# Recognizing a mixed surface on RimM

The ribosome maturation factor RimM from an Ignavibacteria bacterium presents a binder with a chemically mixed site. Hydrophobic side chains lie among charged ones, many of them acidic, along strands and loops that also expose backbone polar groups. A partner must cover the nonpolar surface while compensating the polar groups it strips of water.

The target sequence is: MILIGKIVGPHGIKGTIKVKPFTDFLERFEKGNIVKIEIDNTLFEFLIEESFLHKNLICLKLKDIDNIDDALKLKDKNIVIAEDELKELDKDEYYIHDLIGLEVIGENEILIGKIIDVISLASNDVYEIELKDGQKVFYPAVKDYIDEINIEKKFIRIKNYEGFFDKDDAI

The starting minibinder sequence is: SMTRKEKKQQKIDYLRKMVEEYEKAGGDKKYIKFLKYSLKELLKMKDEDINMGFEKYKLGETLPFDRQ

The two are predicted to dock like this:
Amino acid sequence: MILIGKIVGPHGIKGTIKVKPFTDFLERFEKGNIVKIEIDNTLFEFLIEESFLHKNLICLKLKDIDNIDDALKLKDKNIVIAEDELKELDKDEYYIHDLIGLEVIGENEILIGKIIDVISLASNDVYEIELKDGQKVFYPAVKDYIDEINIEKKFIRIKNYEGFFDKDDAI
Amino acid sequence: SMTRKEKKQQKIDYLRKMVEEYEKAGGDKKYIKFLKYSLKELLKMKDEDINMGFEKYKLGETLPFDRQ
Repeated sequence: MILIGKIVGPHGIKGTIKVKPFTDFLERFEKGNIVKIEIDNTLFEFLIEESFLHKNLICLKLKDIDNIDDALKLKDKNIVIAEDELKELDKDEYYIHDLIGLEVIGENEILIGKIIDVISLASNDVYEIELKDGQKVFYPAVKDYIDEINIEKKFIRIKNYEGFFDKDDAI
Repeated sequence: SMTRKEKKQQKIDYLRKMVEEYEKAGGDKKYIKFLKYSLKELLKMKDEDINMGFEKYKLGETLPFDRQ
């Protein structure tokens, strides 16, 4: 199951809930969609009847959640999806969870390390790579420095990295 | 488990260390520029905006400070 939001509390008195989203696919929270909420290790499905943005939160009116007491019972619960509910991606789009654990290979298929995190900054994205010796390095997540990303075969080939790892050799 | 605030602070601390070490060693200038720019952007990021690994992102073409 993949976490896509967390219910932070009620909005108003008629059962609307506030959700902190953990997905860029905000269309998952649109009116008419069904969301799954994990309650005591059980998944319950809810139809979204209304949806609107409020500051950095999404407000949802769910079918059959009609008062503040019902909304309070959902506070702090996770909204999740199964992996087979992931939408297909456009060209050059990736799910971050698919990138974590990829083997990082260089020129001539030399193993460099593995991706352990992806940091989506406002103006540049960053891979955190764990090298064979356990050291961590940061790498520019842009096409100028990436030859190929292969999710199916679980590797990323990098390019143009001359000098990026020289300090690791010197220290 | 690590909170978003703790995760962000850990990344900041390690990135500062890398900047310092690469500058001291006379490392690659373009890489140092990338590290410094990344540190600046991370310091401006709100704690709640640090990703949890299930977001998507679109792979950009070049670094923001490269003119092309």

This 68-residue binder meets the site with two helices and an extended segment containing a short strand. All structures and binding changes described here are computational predictions rather than experimental observations. Each variant is made from, and compared with, the reference: the best design up to that point.

## 1. N51K

N51K, in the loop after the second helix, is expected to enhance affinity. Asn51 hydrogen-bonds to the backbone of target Val118 and Ser120 and touches Ile96. Lysine gives up those bonds but lies against Ile96 and Ser120. The contacts alone do not explain the gain, although added positive charge may suit this acidic surface. The variant becomes the reference.

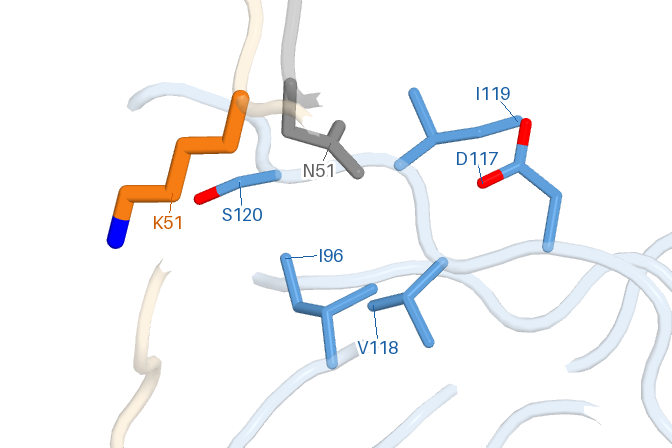
N51K near target Ile96, Val118 and Ser120, with the old side chain in gray, the new one in orange and target residues in blue. Each close-up shows one of several predicted models, with close polar atoms joined by dashes; the text goes by what most predictions agree on, which may be fewer bonds.

## 2. E61K

Affinity is expected to fall with E61K, in the loop beyond the strand. Glu61 forms a salt bridge with target Lys143. Lysine preserves the backbone hydrogen bonds to Lys143 and Asp144 but cannot pair with another positive charge, the likely cause of the loss. Glu61 stays.

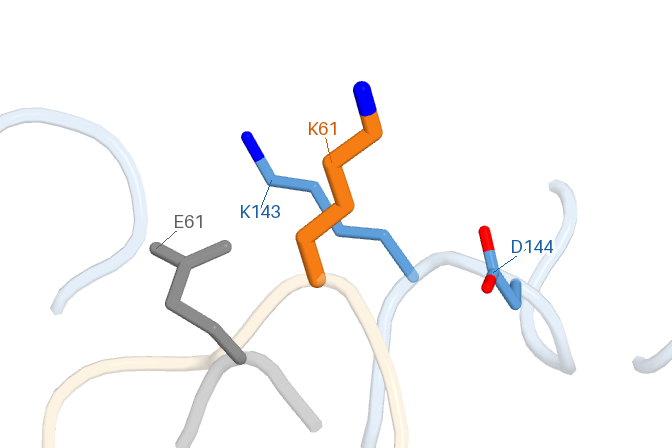
E61K beside target Lys143 and Asp144.

## 3. K7P

K7P, in the first helix, is expected to reduce affinity. Lys7 pairs with target Asp117, whereas proline makes no lasting contact. Proline also lacks the amide hydrogen used in helical hydrogen bonding, so both a lost salt bridge and a disturbed helix may contribute. Lys7 is retained.

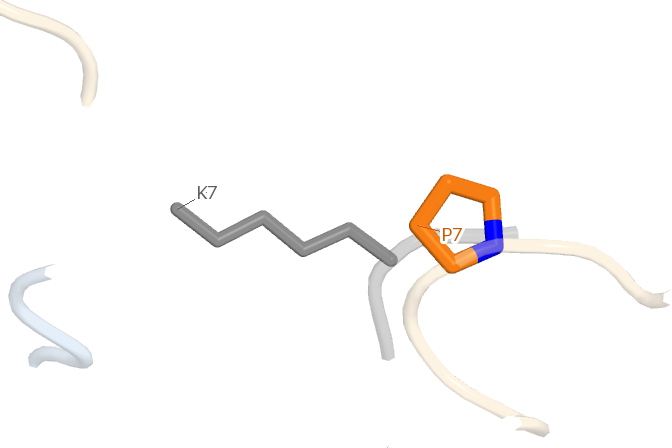
K7P with the old binder overlaid on the new pose and no target residue near enough to draw.

## 4. L63R

Near the C-terminus, L63R is expected to weaken binding. Leu63 rests against target Pro140, Val142 and Tyr145. Arginine keeps only Tyr145, adding a hydrogen bond to it, while binder Glu61 loses its backbone bonds to the target. This nonpolar patch appears to suit a hydrocarbon better than a charged group, and leucine remains.

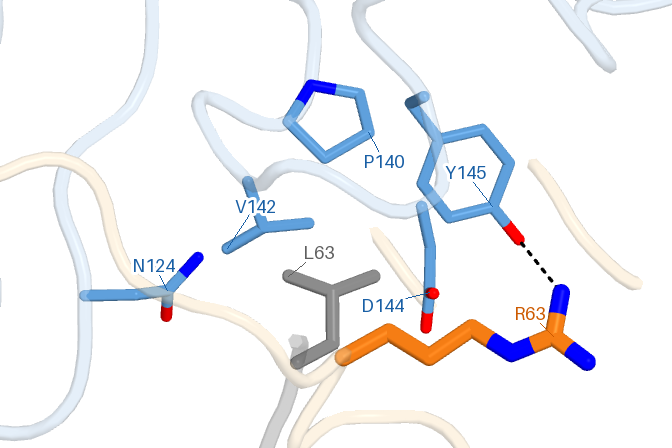
L63R with target Pro140, Val142 and Tyr145.

## 5. D28L

D28L, in the turn between the helices, is expected to leave affinity essentially unchanged. Asp28 touches target Gly163, and leucine reaches Phe164 as well. Binder Lys30 meanwhile loses a hydrogen bond to target Tyr145, which may offset the added packing. The mutation is not adopted.

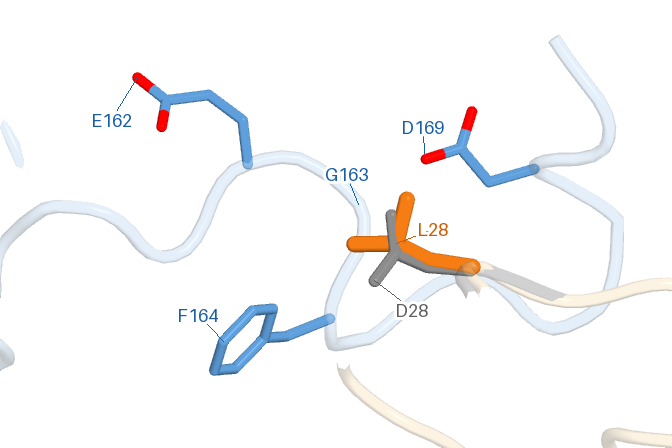
D28L near target Gly163 and Phe164, with the old binder overlaid on the new pose.

## 6. Y14L/M18L/L59M

Together, Y14L/M18L/L59M are expected to enhance affinity. In the first helix, Leu14 loses the tyrosine's hydrogen bond to the backbone of target Lys136, but keeps touching Lys136 and Phe138 and adds Glu128. Leu18 retains Val137 while dropping Phe138.

Just past the strand, Met59 occupies the leucine's pocket, formed by target Tyr94, Ala141, Val142, Lys143 and Ile146, and extends to Ile149. Its longer, flexible chain may fill the space better, but no mutation can be credited separately. All three enter the reference.

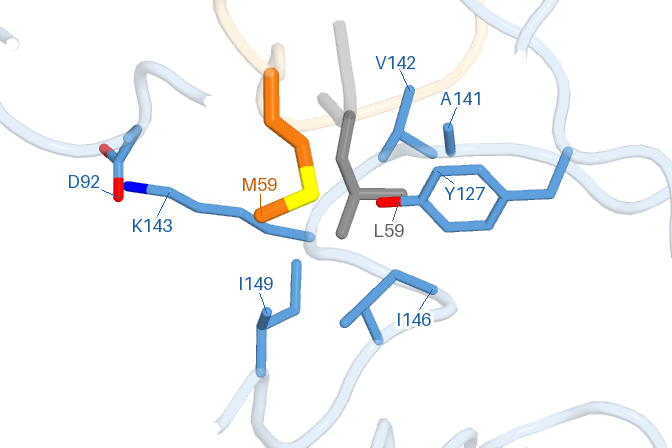
L59M among target Ala141, Val142, Lys143, Ile146 and Ile149.

## 7. R4Y/F34L/E48A

R4Y/F34L/E48A is expected to reduce affinity sharply. Positions 4, in the first helix, and 48, in a loop, have no stable target contacts before or after. Phe34, in the second helix, spans target Val126, Phe138, Tyr139 and Pro140, whereas leucine reaches only the last two. Losing the broad ring is the most plausible cause, though indirect effects of the other mutations cannot be excluded. None is kept.

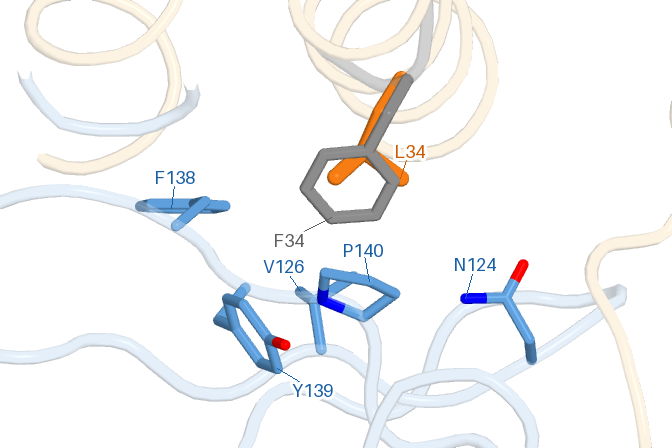
F34L with target Val126, Phe138, Tyr139 and Pro140.

## 8. L42Y

Lower affinity is expected for L42Y, in the second helix. Leu42 meets target Leu121, and tyrosine additionally touches Ile119. However, binder Lys7 loses a hydrogen bond to the backbone of target Val118, suggesting that the bulkier ring disturbs the neighboring fit. The reference keeps leucine.

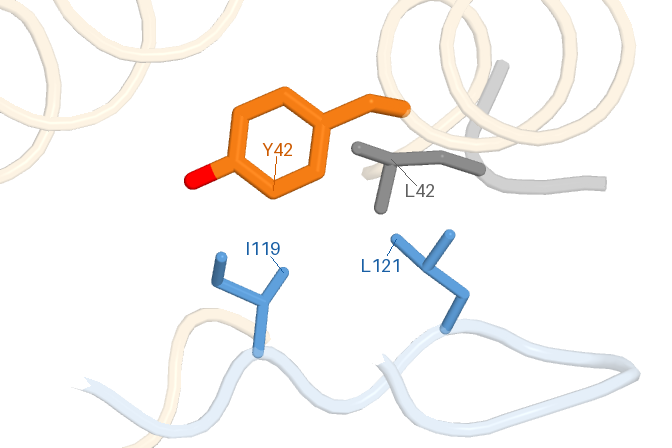
L42Y beside target Ile119 and Leu121.

## 9. L18I

L18I, in the first helix, is expected to have little effect on affinity. Both isomers contact target Val137. Isoleucine adds Phe138, while binder Lys11 loses its contact with that ring. Either aliphatic shape seems acceptable, and Leu18 stays.

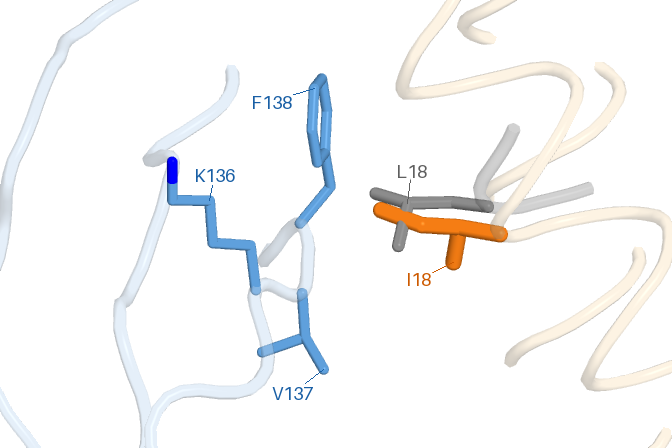
L18I near target Val137 and Phe138.

## 10. S1D

No appreciable change in affinity is expected from S1D, at the N-terminus. Neither serine nor aspartate engages the target consistently, so the new charge probably faces solvent. The reference is unchanged.

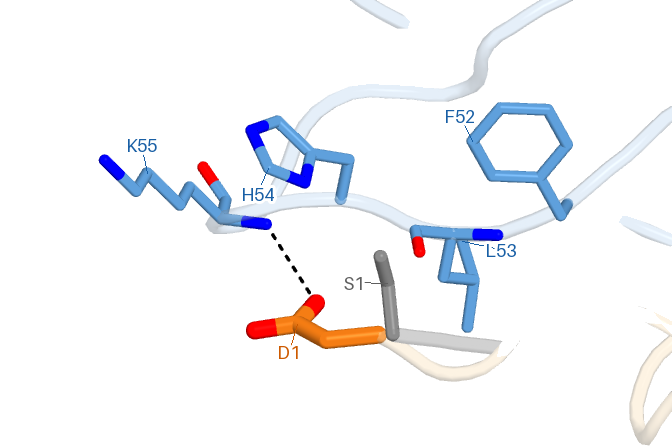
S1D with target Phe52, Leu53, His54 and Lys55.

## 11. K11E

K11E, in the first helix, is expected to reduce affinity substantially. Lys11 forms salt bridges with target Asp117 and Glu128 while lying against Ile119 and Phe138. Glutamate preserves the nonpolar contacts but places a negative charge beside both carboxylates. Exchanging attraction for repulsion probably explains the size of the loss, and lysine is retained.

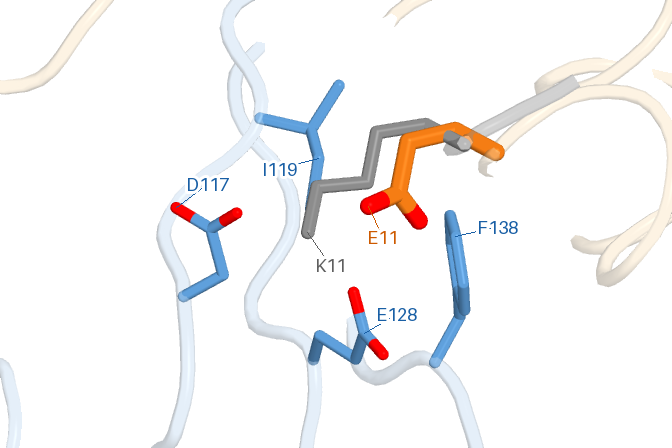
K11E with target Asp117, Ile119, Glu128 and Phe138.

## 12. L42F

Back in the second helix, L42F is expected to lower affinity. Like tyrosine, phenylalanine adds target Ile119 to the contact with Leu121. Binder Lys7 again loses its bond to the target's Val118 backbone, and now its salt bridge with Asp117 too. Since this ring has no hydroxyl, aromatic bulk is the likelier problem in both variants. Leu42 remains.

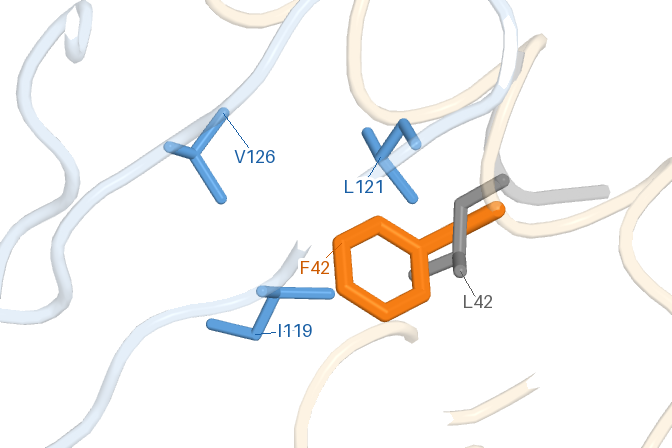
L42F near target Ile119, Leu121 and Val126.

## 13. L14F

Affinity is expected to hold roughly steady with L14F, in the first helix. Phenylalanine keeps the leucine's contacts with target Lys136 and Phe138 but loses Glu128. The position seems to accommodate a ring without benefiting from it, so Leu14 is carried forward.

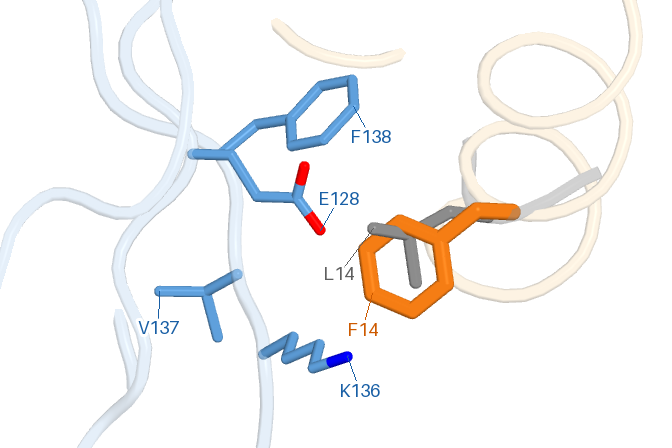
L14F with target Glu128, Lys136 and Phe138.

## 14. Y57E

Y57E, in the strand, is expected to leave affinity about the same. Tyr57 lies among target Tyr94, Leu99, Val118, Asp125 and Tyr127. Glutamate sheds much of this packing and brings a like charge close to Asp125, which makes the tolerance hard to explain. It does preserve the hydrogen bond to Tyr127 and the backbone pairing with Tyr94, and new bonds from binder Glu41 to the backbone of target Ala122 and Ser123 may compensate. Tyrosine stays.

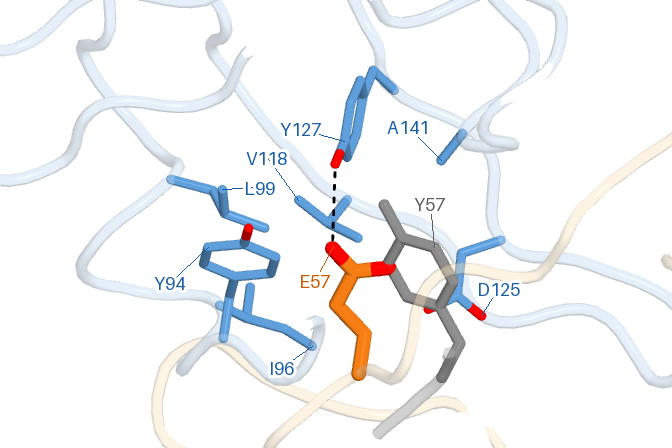
Y57E among target Tyr94, Leu99, Val118, Asp125 and Tyr127.

## 15. L15F

L15F, in the first helix, is expected to enhance affinity. Leu15 touches only target Phe138, while phenylalanine also reaches Val126, with no contacts lost elsewhere. The larger ring probably covers more of the hydrophobic patch it shares with binder Phe34. This variant becomes the reference.

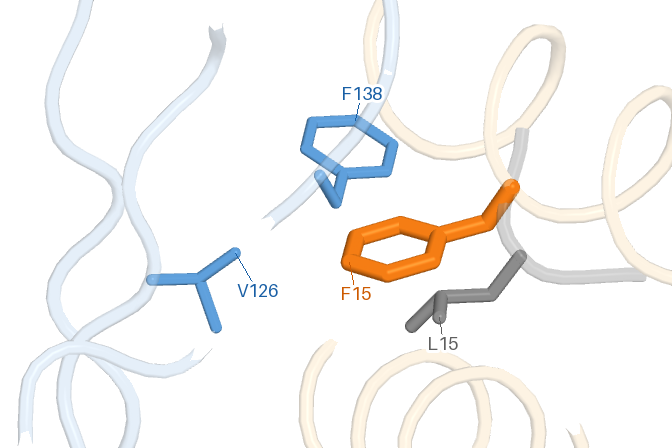
L15F beside target Val126 and Phe138.

## 16. Y22F

Late in the first helix, Y22F is expected to be neutral for affinity. Removing the hydroxyl eliminates a hydrogen bond to the backbone of target Phe165, but the ring still rests against Phe165 and Lys167. That bond may offer little over hydration, although new contacts at binder Phe54 could mask a cost. Tyr22 is kept.

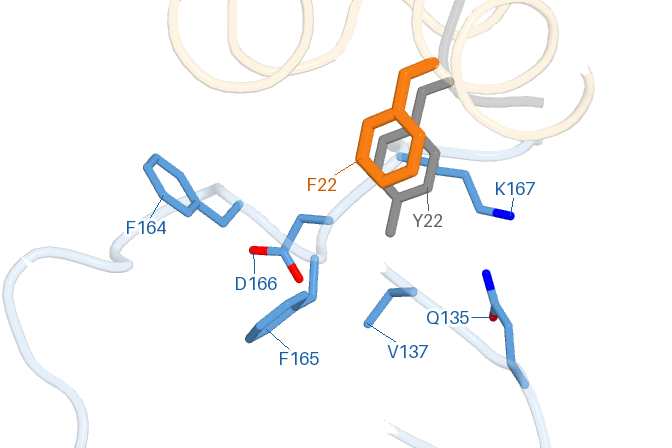
Y22F near target Phe164, Phe165 and Lys167.

## 17. F34H/K58A/M59L

F34H/K58A/M59L is expected to reduce affinity. In the second helix, the smaller, more polar His34 keeps target Val126 and Pro140 but loses Phe138 and Tyr139. In the strand, Ala58 only grazes the acidic Asp92 and Glu93 that lysine lay against. Leu59 no longer reaches Tyr94 or Ile149. The binder also shifts position, and its Phe15 leaves target Val126. Any of these changes could contribute, and the reference stands.

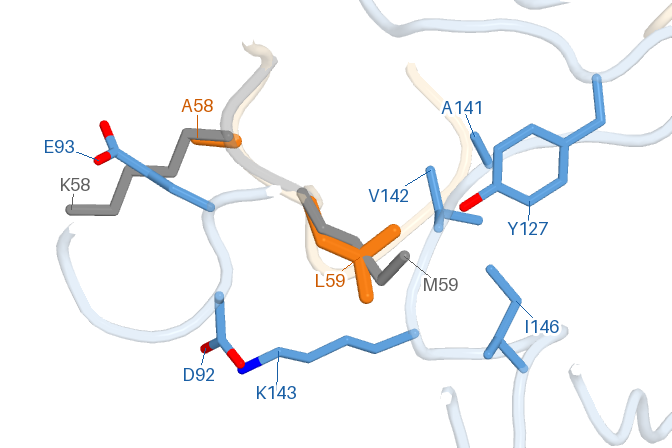
M59L and K58A with target Asp92, Glu93, Val142, Lys143 and Ile146.

## The resulting design

The best design overall is variant 15, which carries Y14L/L15F/M18L/N51K/L59M. Its interface is modelled with confidence, and its affinity is expected to be much higher than that of the starting binder.

Its sequence is: SMTRKEKKQQKIDLFRKLVEEYEKAGGDKKYIKFLKYSLKELLKMKDEDIKMGFEKYKMGETLPFDRQ

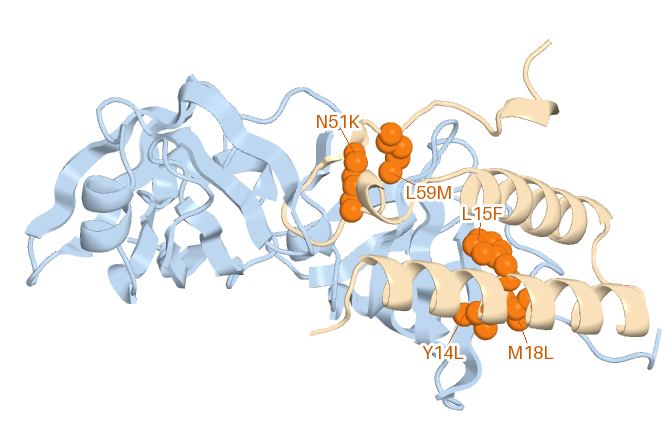
The final complex, with the target in pale blue, the binder in pale orange and side chains that differ from the start as orange spheres.

## What the site asks of a binder

The predictions favor charges matched to their immediate neighbors. Binder Lys11 should face target Asp117 and Glu128, supported by Lys7, while Glu61 pairs with target Lys143. Lysine is also preferred to asparagine at binder position 51, for less certain reasons.

Hydrophobic side chains need to be sized to their sites. The patch around target Val126 and Phe138 favors phenylalanine at binder position 15 and probably at 34, whereas leucine suits positions 42 and 63. Met59 reaches into the pocket by target Ile146 and Ile149, with the binder's neighboring backbone hydrogen-bonded to both flanking target segments. The evidence for Phe34 and Met59 comes only from combined mutations. Positions 1, 14, 18, 22, 28 and 57 tolerate the single replacements tried.

The changes to avoid, according to the predictions, are charge reversal at 11 or 61, proline at 7, arginine at 63, aromatic bulk at 42 and, probably, a smaller or more polar side chain at 34.